Researcher: A loop glutamate, paired with arginines from the antibody, marks this site on Prp, the ribosomal processing cysteine protease of Phascolarctobacterium.

The target sequence is MVSVDLFRNRQGMITGYKVSGHAGYSEEGSDIVCSAVSALTQAPLLGLEKHLKLNPSYVVNQEDGIFEVALNSAPTDLTEAILQTMIYGVESIARQCPQYVRIQEHRR

The starting antibody Fv is VH: QVQLVQSGAEVKKPGASVKVSCKAFGYTFTKRAIHWVRQAPGQGLEWVGWIDPKKGGTRYAQKFQGRVTMTRDTSISTAYMELSRLRSDDTAVYYCARGGGLYFWAFNSWGQGTMVTVSS VL: DIQMTQSPSSVSASVGDRVTIACQASQYVLLFVNWYQQRPGKAPQLLIYAVRFRNSGVPSRFSGSGSGTDFTLTINSLQPEDFATYYCQQLNLGAITFGGGTKLEIK

Co-folded model of the target and the binder:
Amino acid sequence: MVSVDLFRNRQGMITGYKVSGHAGYSEEGSDIVCSAVSALTQAPLLGLEKHLKLNPSYVVNQEDGIFEVALNSAPTDLTEAILQTMIYGVESIARQCPQYVRIQEHRR
Amino acid sequence: QVQLVQSGAEVKKPGASVKVSCKAFGYTFTKRAIHWVRQAPGQGLEWVGWIDPKKGGTRYAQKFQGRVTMTRDTSISTAYMELSRLRSDDTAVYYCARGGGLYFWAFNSWGQGTMVTVSS
Amino acid sequence: DIQMTQSPSSVSASVGDRVTIACQASQYVLLFVNWYQQRPGKAPQLLIYAVRFRNSGVPSRFSGSGSGTDFTLTINSLQPEDFATYYCQQLNLGAITFGGGTKLEIK
């Protein structure tokens, strides 16, 4: 199971996300889903860093299977466009493969 | 503490096969892929493939497709790599390595290596 | 398949020097590029993972950076134990590719 946790501010804008997974389990088909989620959840960092010239923070814990990203600046329409695109992709996978992918939202 | 212990050195003739073992300690064997990486004398690292120890699914580098078979025995936490139709350019140290969790494939634990020498 | 071109293939440097090793992918790769150190006669050891995170026990003089196709490993203030061969590694859709290696030698 790969879990994607979204963090939103009080205005409803995305401030970060966390990807976590069951370490060491792999079923046929789950490798394909993991690869798709990997691409979708990594690509926003490149958009934020290379295109928008921002400095988001990210943490990788390879042993525990955790990847977490946080904006270090106030969200903008451009950061929303990048992050919302990721969410649409992950939601589509989660609807098709709910046994492999879950998405949750958190407000603060 | 994670540890990977490999079988001893092998000397083979061209056309033979070799089977290298990799026994895992210090973690749940079925929770991480085992990768195989080789290094010919004086050369760089070359990825051979991986096995999912839980389901037995495998993926091989294109160069080795049709000559390599990776298996495991979960009851003894051991992975195996068999390379057939050996050639002299298969002479190398063969390493097993443990992959990371989620979709991270950094090799934080390596076996000591097994020298396979193929000579006439 | 993605090729990883590592440069230079060797470098001579003195203790205390700053060394930068480059790794270039033939096409766009995701963020998970890893670096390994291999001392003579030993198995490789993980040095940097996910572009810029030091593995446990790796000194702060080692740093990684890059994105897209261009990645670097930097060693600030070389120590005698840093003379080794360095490899970059990437993964792409379940396949793994190593760079050709950079041998760091005493000047």

Modeller: Every structure here is modelled, so every effect on binding is a prediction, not a measurement. H: and L: mark the binder's heavy and light chains, each numbered sequentially, and unprefixed residues are the target's.

Researcher: The first step makes H:Y103M and L:F53K. The CDR-H3 tyrosine touches Val19 and Ser38 and hydrogen-bonds to Thr41, while the CDR-L2 phenylalanine lies along the strand from Tyr58 to Val60. Does the binder stick better?

Modeller: No, predicted binding is worse. Methionine adds Gln42 and Phe67 but loses the hydrogen bond, and lysine only grazes Val60. Losing either ring could explain it. The start remains the working design.

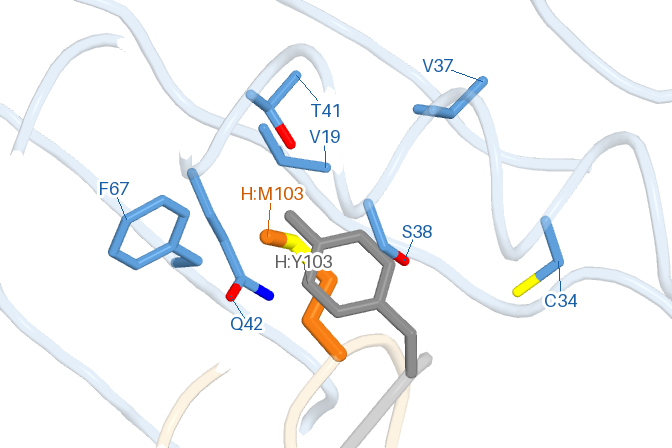
H:Y103M is shown with the old side chain gray, the new one orange, and target residues including Val19, Ser38 and Thr41 blue. Dashes in these pictures mark polar contacts in a single prediction; the description keeps to bonds found in a majority of the models.

Researcher: Take H:R32T with L:L30T. The CDR-H1 arginine bonds to both the carboxylate and backbone of Glu63, and the CDR-L1 leucine rests against helical Ala39 and Gln42. Is binding increased, decreased or unchanged?

Modeller: Greatly decreased, in the prediction. No reliable pose emerges, so there are no contacts to explain it, though threonine may be too short at either site.

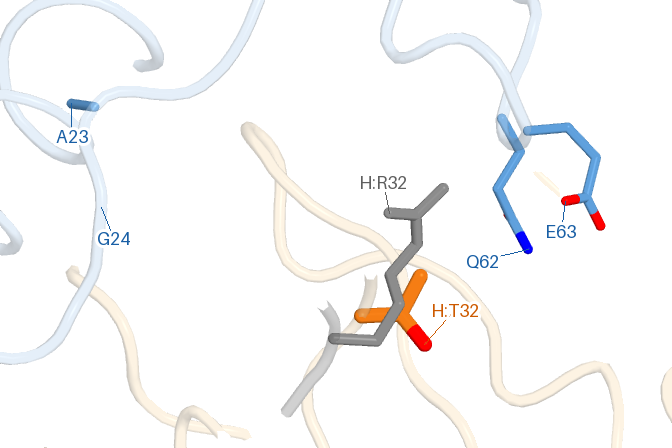
H:R32T is shown with Gln62 and Glu63.

Researcher: What about H:G101S with H:Y103S? The glycine shares a backbone hydrogen bond with Gln62, and the tyrosine spans Val19, Ser38 and Thr41. Better or worse than the working design?

Modeller: Worse; computed binding drops. H:Ser101 merely brushes its neighbours, without that backbone bond, and H:Ser103 holds only a hydrogen bond to Ser38. A small polar group probably cannot replace the ring's broad contact, though either edit may contribute.

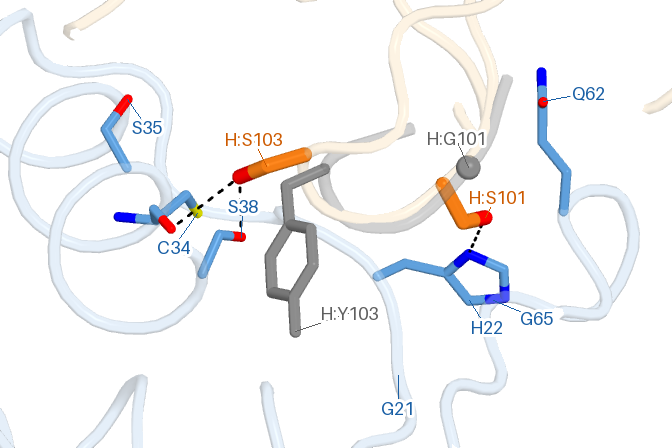
H:Y103S and H:G101S are shown with Ser38, Gln62 and Gly65.

Researcher: Suppose H:R32Y, H:R98H and L:Y28I are made. Both arginines form salt bridges with Glu63, while L:Tyr28 has no stable partner. Would binding suffer?

Modeller: Yes, it is expected to. H:Tyr32 keeps a bond to the Glu63 backbone and L:Ile28 reaches Leu46, but H:His98 makes no lasting contact. Leaving the glutamate without either positive partner is a likely cost.

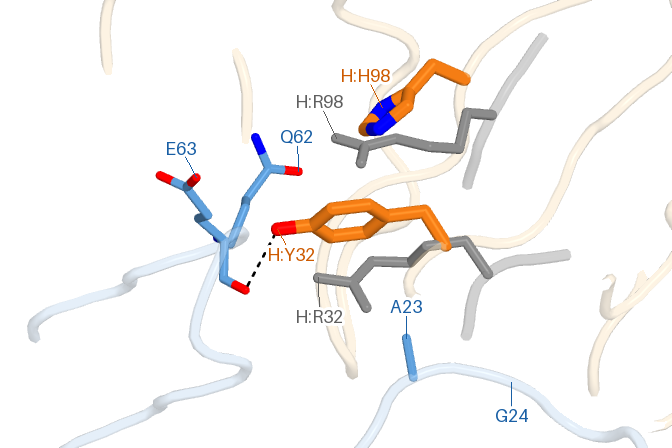
H:R32Y and H:R98H are shown with Gln62 and Glu63.

Researcher: This step combines H:K55N, H:N108Q and L:F32M. The lysine touches Ser26, the asparagine skims Gln62 and Glu63, and the phenylalanine meets Gln42 and Phe67. How does it compare?

Modeller: It is predicted to bind much like the working design, which stays. H:Asn55 and H:Gln108 make only glancing contacts. L:Met32 keeps Gln42, suggesting that another sizeable nonpolar side chain can serve there.

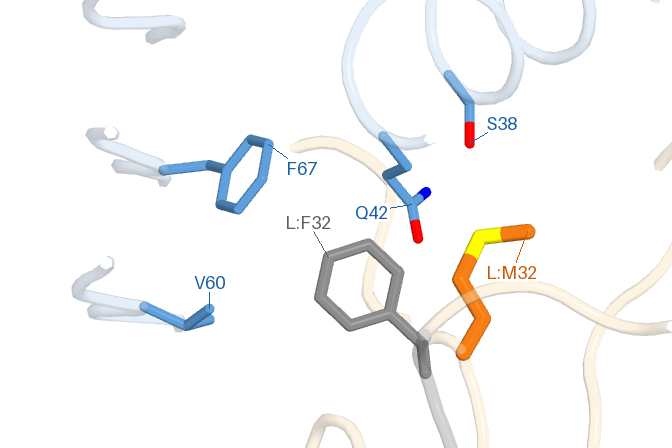
L:F32M is shown with Gln42 and Phe67.

Researcher: Now H:K31Y, H:Y103L and L:Y49T. The lysine has no settled contact, H:Tyr103 meets Val19, Ser38 and Thr41, and framework L:Tyr49 covers Val60 and Gln62, bonding to the Val60 backbone. Does binding improve?

Modeller: No, modelled binding worsens. H:Tyr31 grazes Ala23, H:Leu103 touches Ser38 and Phe67 without the Thr41 bond, and L:Thr49 bonds to Gln62 but gives up Val60. The smaller replacements probably cover less of the site than the tyrosines do.

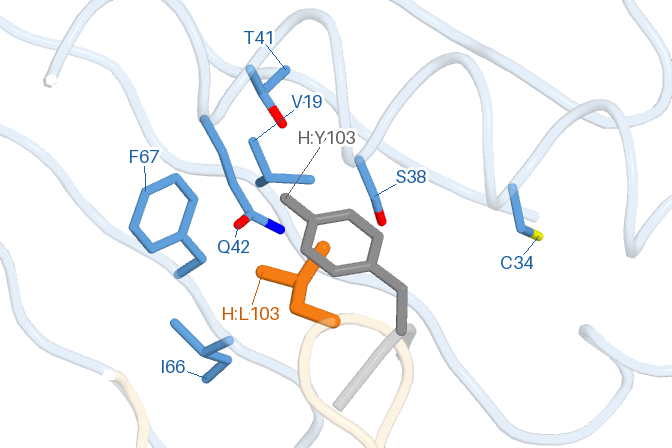
H:Y103L is shown with Ser38, Thr41 and Phe67.

Researcher: How would you classify H:G101K with L:L31Y? The glycine has its backbone bond to Gln62. The leucine sits against helical Leu45 and Leu46, its backbone bonded to Gln42.

Modeller: Predicted binding is increased, and both edits enter the working design. The backbone bonds persist, H:Lys101 adds contact with Asp64 and Gly65, and L:Tyr31 keeps the leucines while reaching Tyr58 and hydrogen-bonding to Glu49. Tyrosine seems suited to a greasy patch with a charged rim, but the credit cannot be divided.

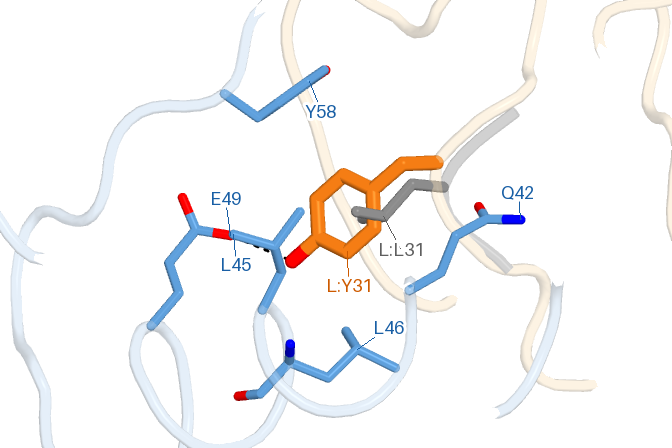
L:L31Y is shown with Leu45, Leu46, Glu49 and Tyr58.

Researcher: On that design come H:R98N, H:Y103L and L:L30H. The arginine pairs with Glu63, the tyrosine now touches Val19, Cys34, Val37, Ser38 and Thr41, and the leucine meets Ala39 and Gln42. Better or worse?

Modeller: Far worse, by prediction. H:Asn98 loses the salt bridge, H:Leu103 keeps only Cys34 and Ser38, and L:His30 stays on the helix, adding Ala43. The lost charge pair and thinner CDR-H3 packing are plausible causes.

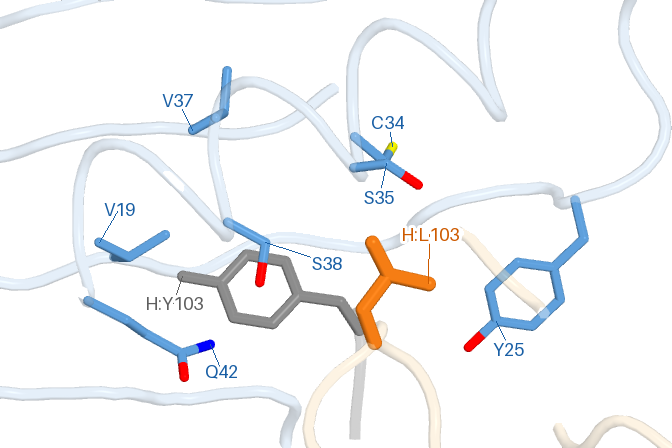
H:Y103L is shown with Val19, Cys34, Val37 and Ser38.

Researcher: Consider H:K101N, L:L30Y and L:Y31W. The lysine engages Gln62, Asp64 and Gly65, the leucine Ala39 and Gln42, and the tyrosine the patch around Leu45, Glu49 and Tyr58. Would binding suffer?

Modeller: Yes, the predicted loss is large. H:Asn101 bonds to the backbone of Glu63 instead of Gln62, L:Tyr30 finds no steady partner, and L:Trp31 contacts Gln42, Ala43 and Leu46, abandoning Glu49 and Tyr58. The enlarged neighbours may fit this helix poorly.

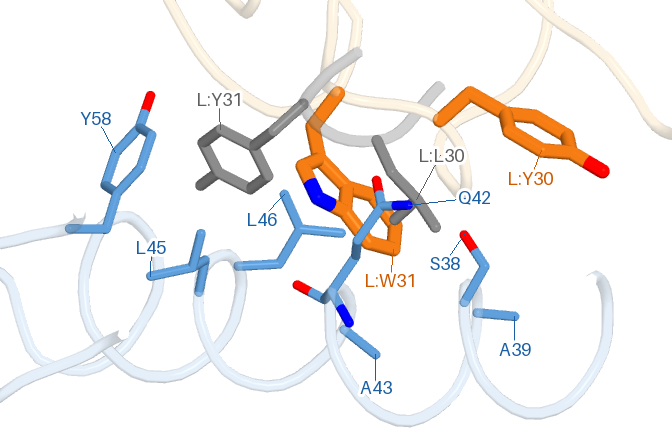
L:Y31W and L:L30Y are shown with Ala39, Gln42, Ala43 and Leu46.

Researcher: H:R98L, H:Y103N and L:Y49A replace, respectively, a salt bridge to Glu63, a ring against Cys34 and Ser38, and a ring over Val60 and Gln62. Does that variant stick better?

Modeller: No, computed binding is much worse. The complex cannot be placed with confidence, so I can only infer that too much charge pairing and aromatic surface go at once.

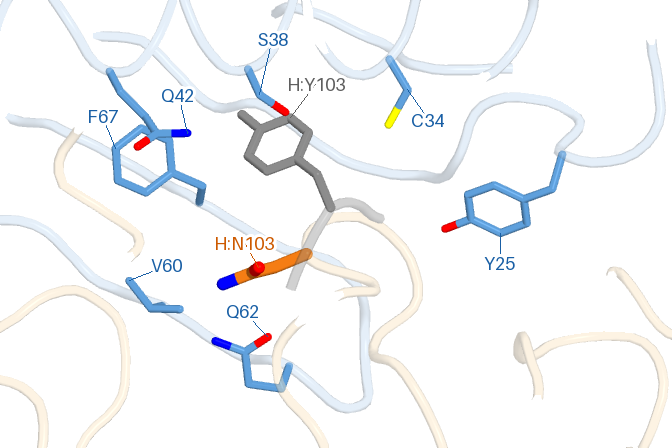
H:Y103N is shown with Cys34, Ser38 and Gln42.

Researcher: Next are H:R32F, H:K55S and H:L102G. The arginine pairs with Glu63, and the lysine touches Ser26 and pairs with Glu27. The leucine contacts Val2, Val19, Ser20, Gly21 and Gly65, its backbone bonded to Tyr25. Increased, decreased or unchanged?

Modeller: Increased, in the prediction, and all three join the working design. H:Phe32 lies against Glu63, which still pairs with H:Arg98. H:Ser55 bonds to the Tyr25 backbone, H:Gly102 keeps its own Tyr25 bond, and H:Tyr103 leaves Val19 while gaining Asp31 and Ser35. Glycine may let CDR-H3 settle differently, although no edit is isolated.

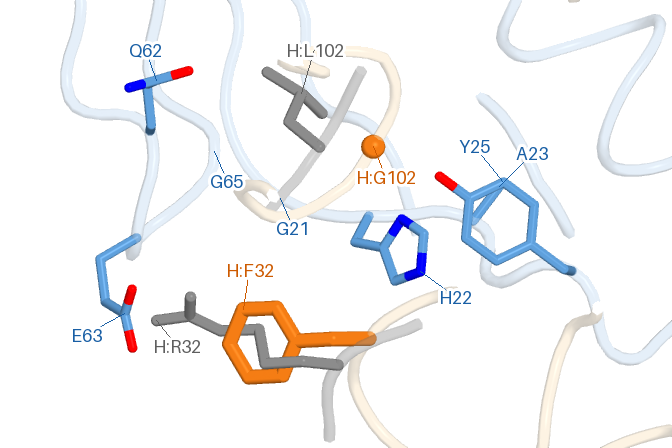
H:L102G and H:R32F are shown with Gly21, Tyr25 and Glu63.

Researcher: What of L:L30D with L:F32D? The leucine now covers Ala39, Gln42 and Ala43, and the phenylalanine leans on Gln42. Better or worse?

Modeller: Much worse; predicted binding falls, and no trustworthy pose remains. Burying carboxylates against an uncharged stretch of helix would probably strip away their water with little in return.

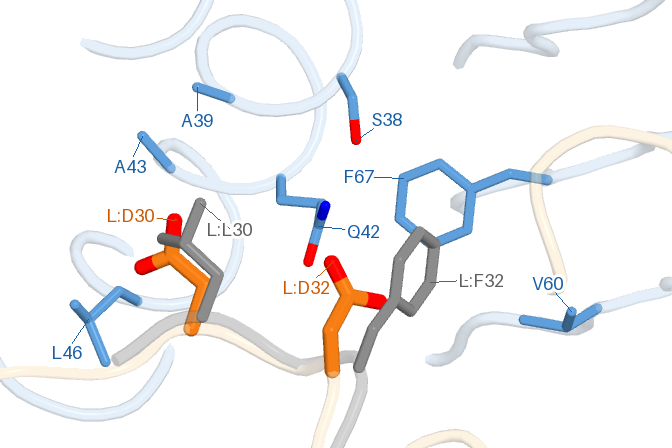
L:L30D and L:F32D are overlaid on the working design's pose, with Ala39, Gln42 and Ala43.

Researcher: Take H:F104E and L:Y31L. The phenylalanine nestles among Val60, Gln62, Gly65, Ile66 and Phe67, while the tyrosine contacts Leu45, Leu46 and Tyr58 and bonds to Glu49. Would binding suffer?

Modeller: Yes, severely, in the model. H:Glu104 retains only Gln62, and L:Leu31 loses the Glu49 bond. Since the starting design accommodates that leucine, I suspect the charge in a hydrophobic patch more, though both may matter.

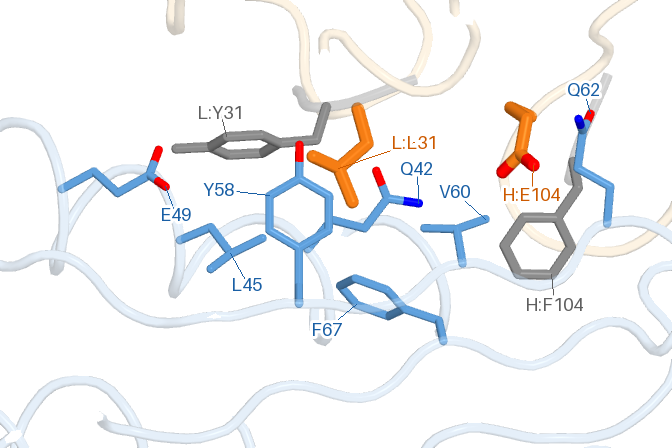
L:Y31L and H:F104E are shown with Glu49, Tyr58, Val60 and Phe67.

Researcher: How does H:S55I with H:K101S compare? The serine bonds to the Tyr25 backbone, and the lysine lies along Glu63 and Asp64, its backbone bonded to Gln62.

Modeller: Expected binding is about the same, so neither edit is kept. H:Ile55 touches Ser26 and Glu27 instead, while H:Ser101 preserves the Gln62 bond and Asp64 contact. That backbone bond may matter more than the lysine's charge.

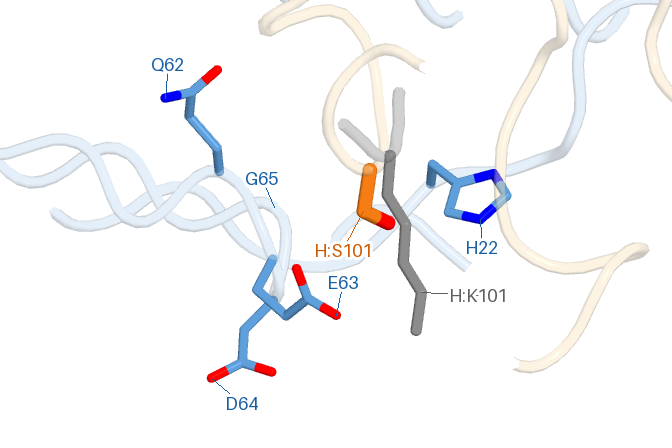
H:K101S is shown with Gln62, Glu63 and Asp64.

Researcher: Consider H:D52L and L:Y49F. The CDR-H2 aspartate rests against Tyr25, and the tyrosine against Val60 and Gln62. Do they improve binding?

Modeller: No, predicted binding is weaker. Both replacements keep the same partners, so their own contacts do not explain it. Elsewhere H:Trp50 loses Tyr25, H:Lys101 loses Asp64 and H:Tyr103 loses its bond to Asp31, suggesting an indirect effect.

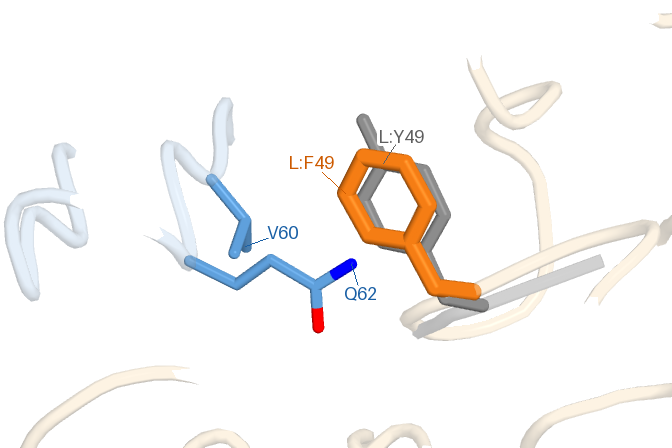
L:Y49F is shown with Val60 and Gln62.

Researcher: Which design is best overall?

Modeller: The one carrying H:R32F, H:K55S, H:G101K, H:L102G and L:L31Y. It is predicted to bind far better than the start, with moderate confidence in its interface.

Its sequence is VH: QVQLVQSGAEVKKPGASVKVSCKAFGYTFTKFAIHWVRQAPGQGLEWVGWIDPKSGGTRYAQKFQGRVTMTRDTSISTAYMELSRLRSDDTAVYYCARGGKGYFWAFNSWGQGTMVTVSS VL: DIQMTQSPSSVSASVGDRVTIACQASQYVLYFVNWYQQRPGKAPQLLIYAVRFRNSGVPSRFSGSGSGTDFTLTINSLQPEDFATYYCQQLNLGAITFGGGTKLEIK

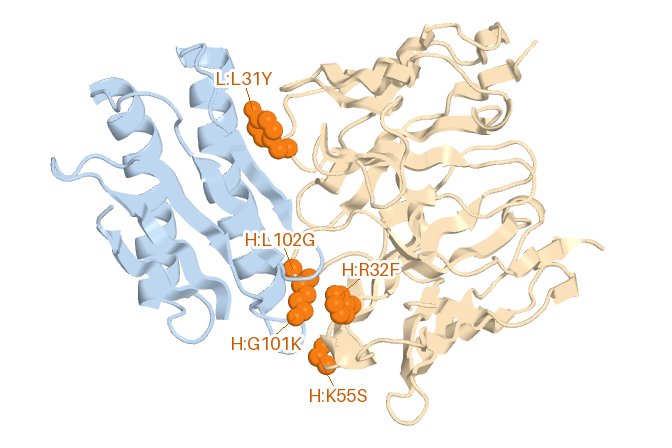
The final complex is shown with the target pale blue, the binder pale orange, and side chains that differ from the start as orange spheres.

Researcher: What does this target want from a binder?

Modeller: The edits all come in groups, so preferences at single positions are inferences. The predictions favor aromatic rings at the core: H:Phe104 against Val60 and Phe67, H:Tyr103 along the helix around Cys34, and L:Tyr49 and L:Phe53 on the strand bearing Tyr58 and Val60. Along the Gln42 helix they favor leucine at L:30, a sizeable nonpolar residue at L:32, and tyrosine at L:31 to reach Glu49.

At the target's loops, they favor H:Arg98 paired with Glu63, with H:Phe32 alongside, and a backbone bond from H:101 to Gln62. Small residues can serve at H:55 and H:102, beside Tyr25. They argue against acids at L:30, L:32 or H:104, enlarging L:30 and L:31 together, shrinking H:Tyr103, and leaving Glu63 without a positive partner.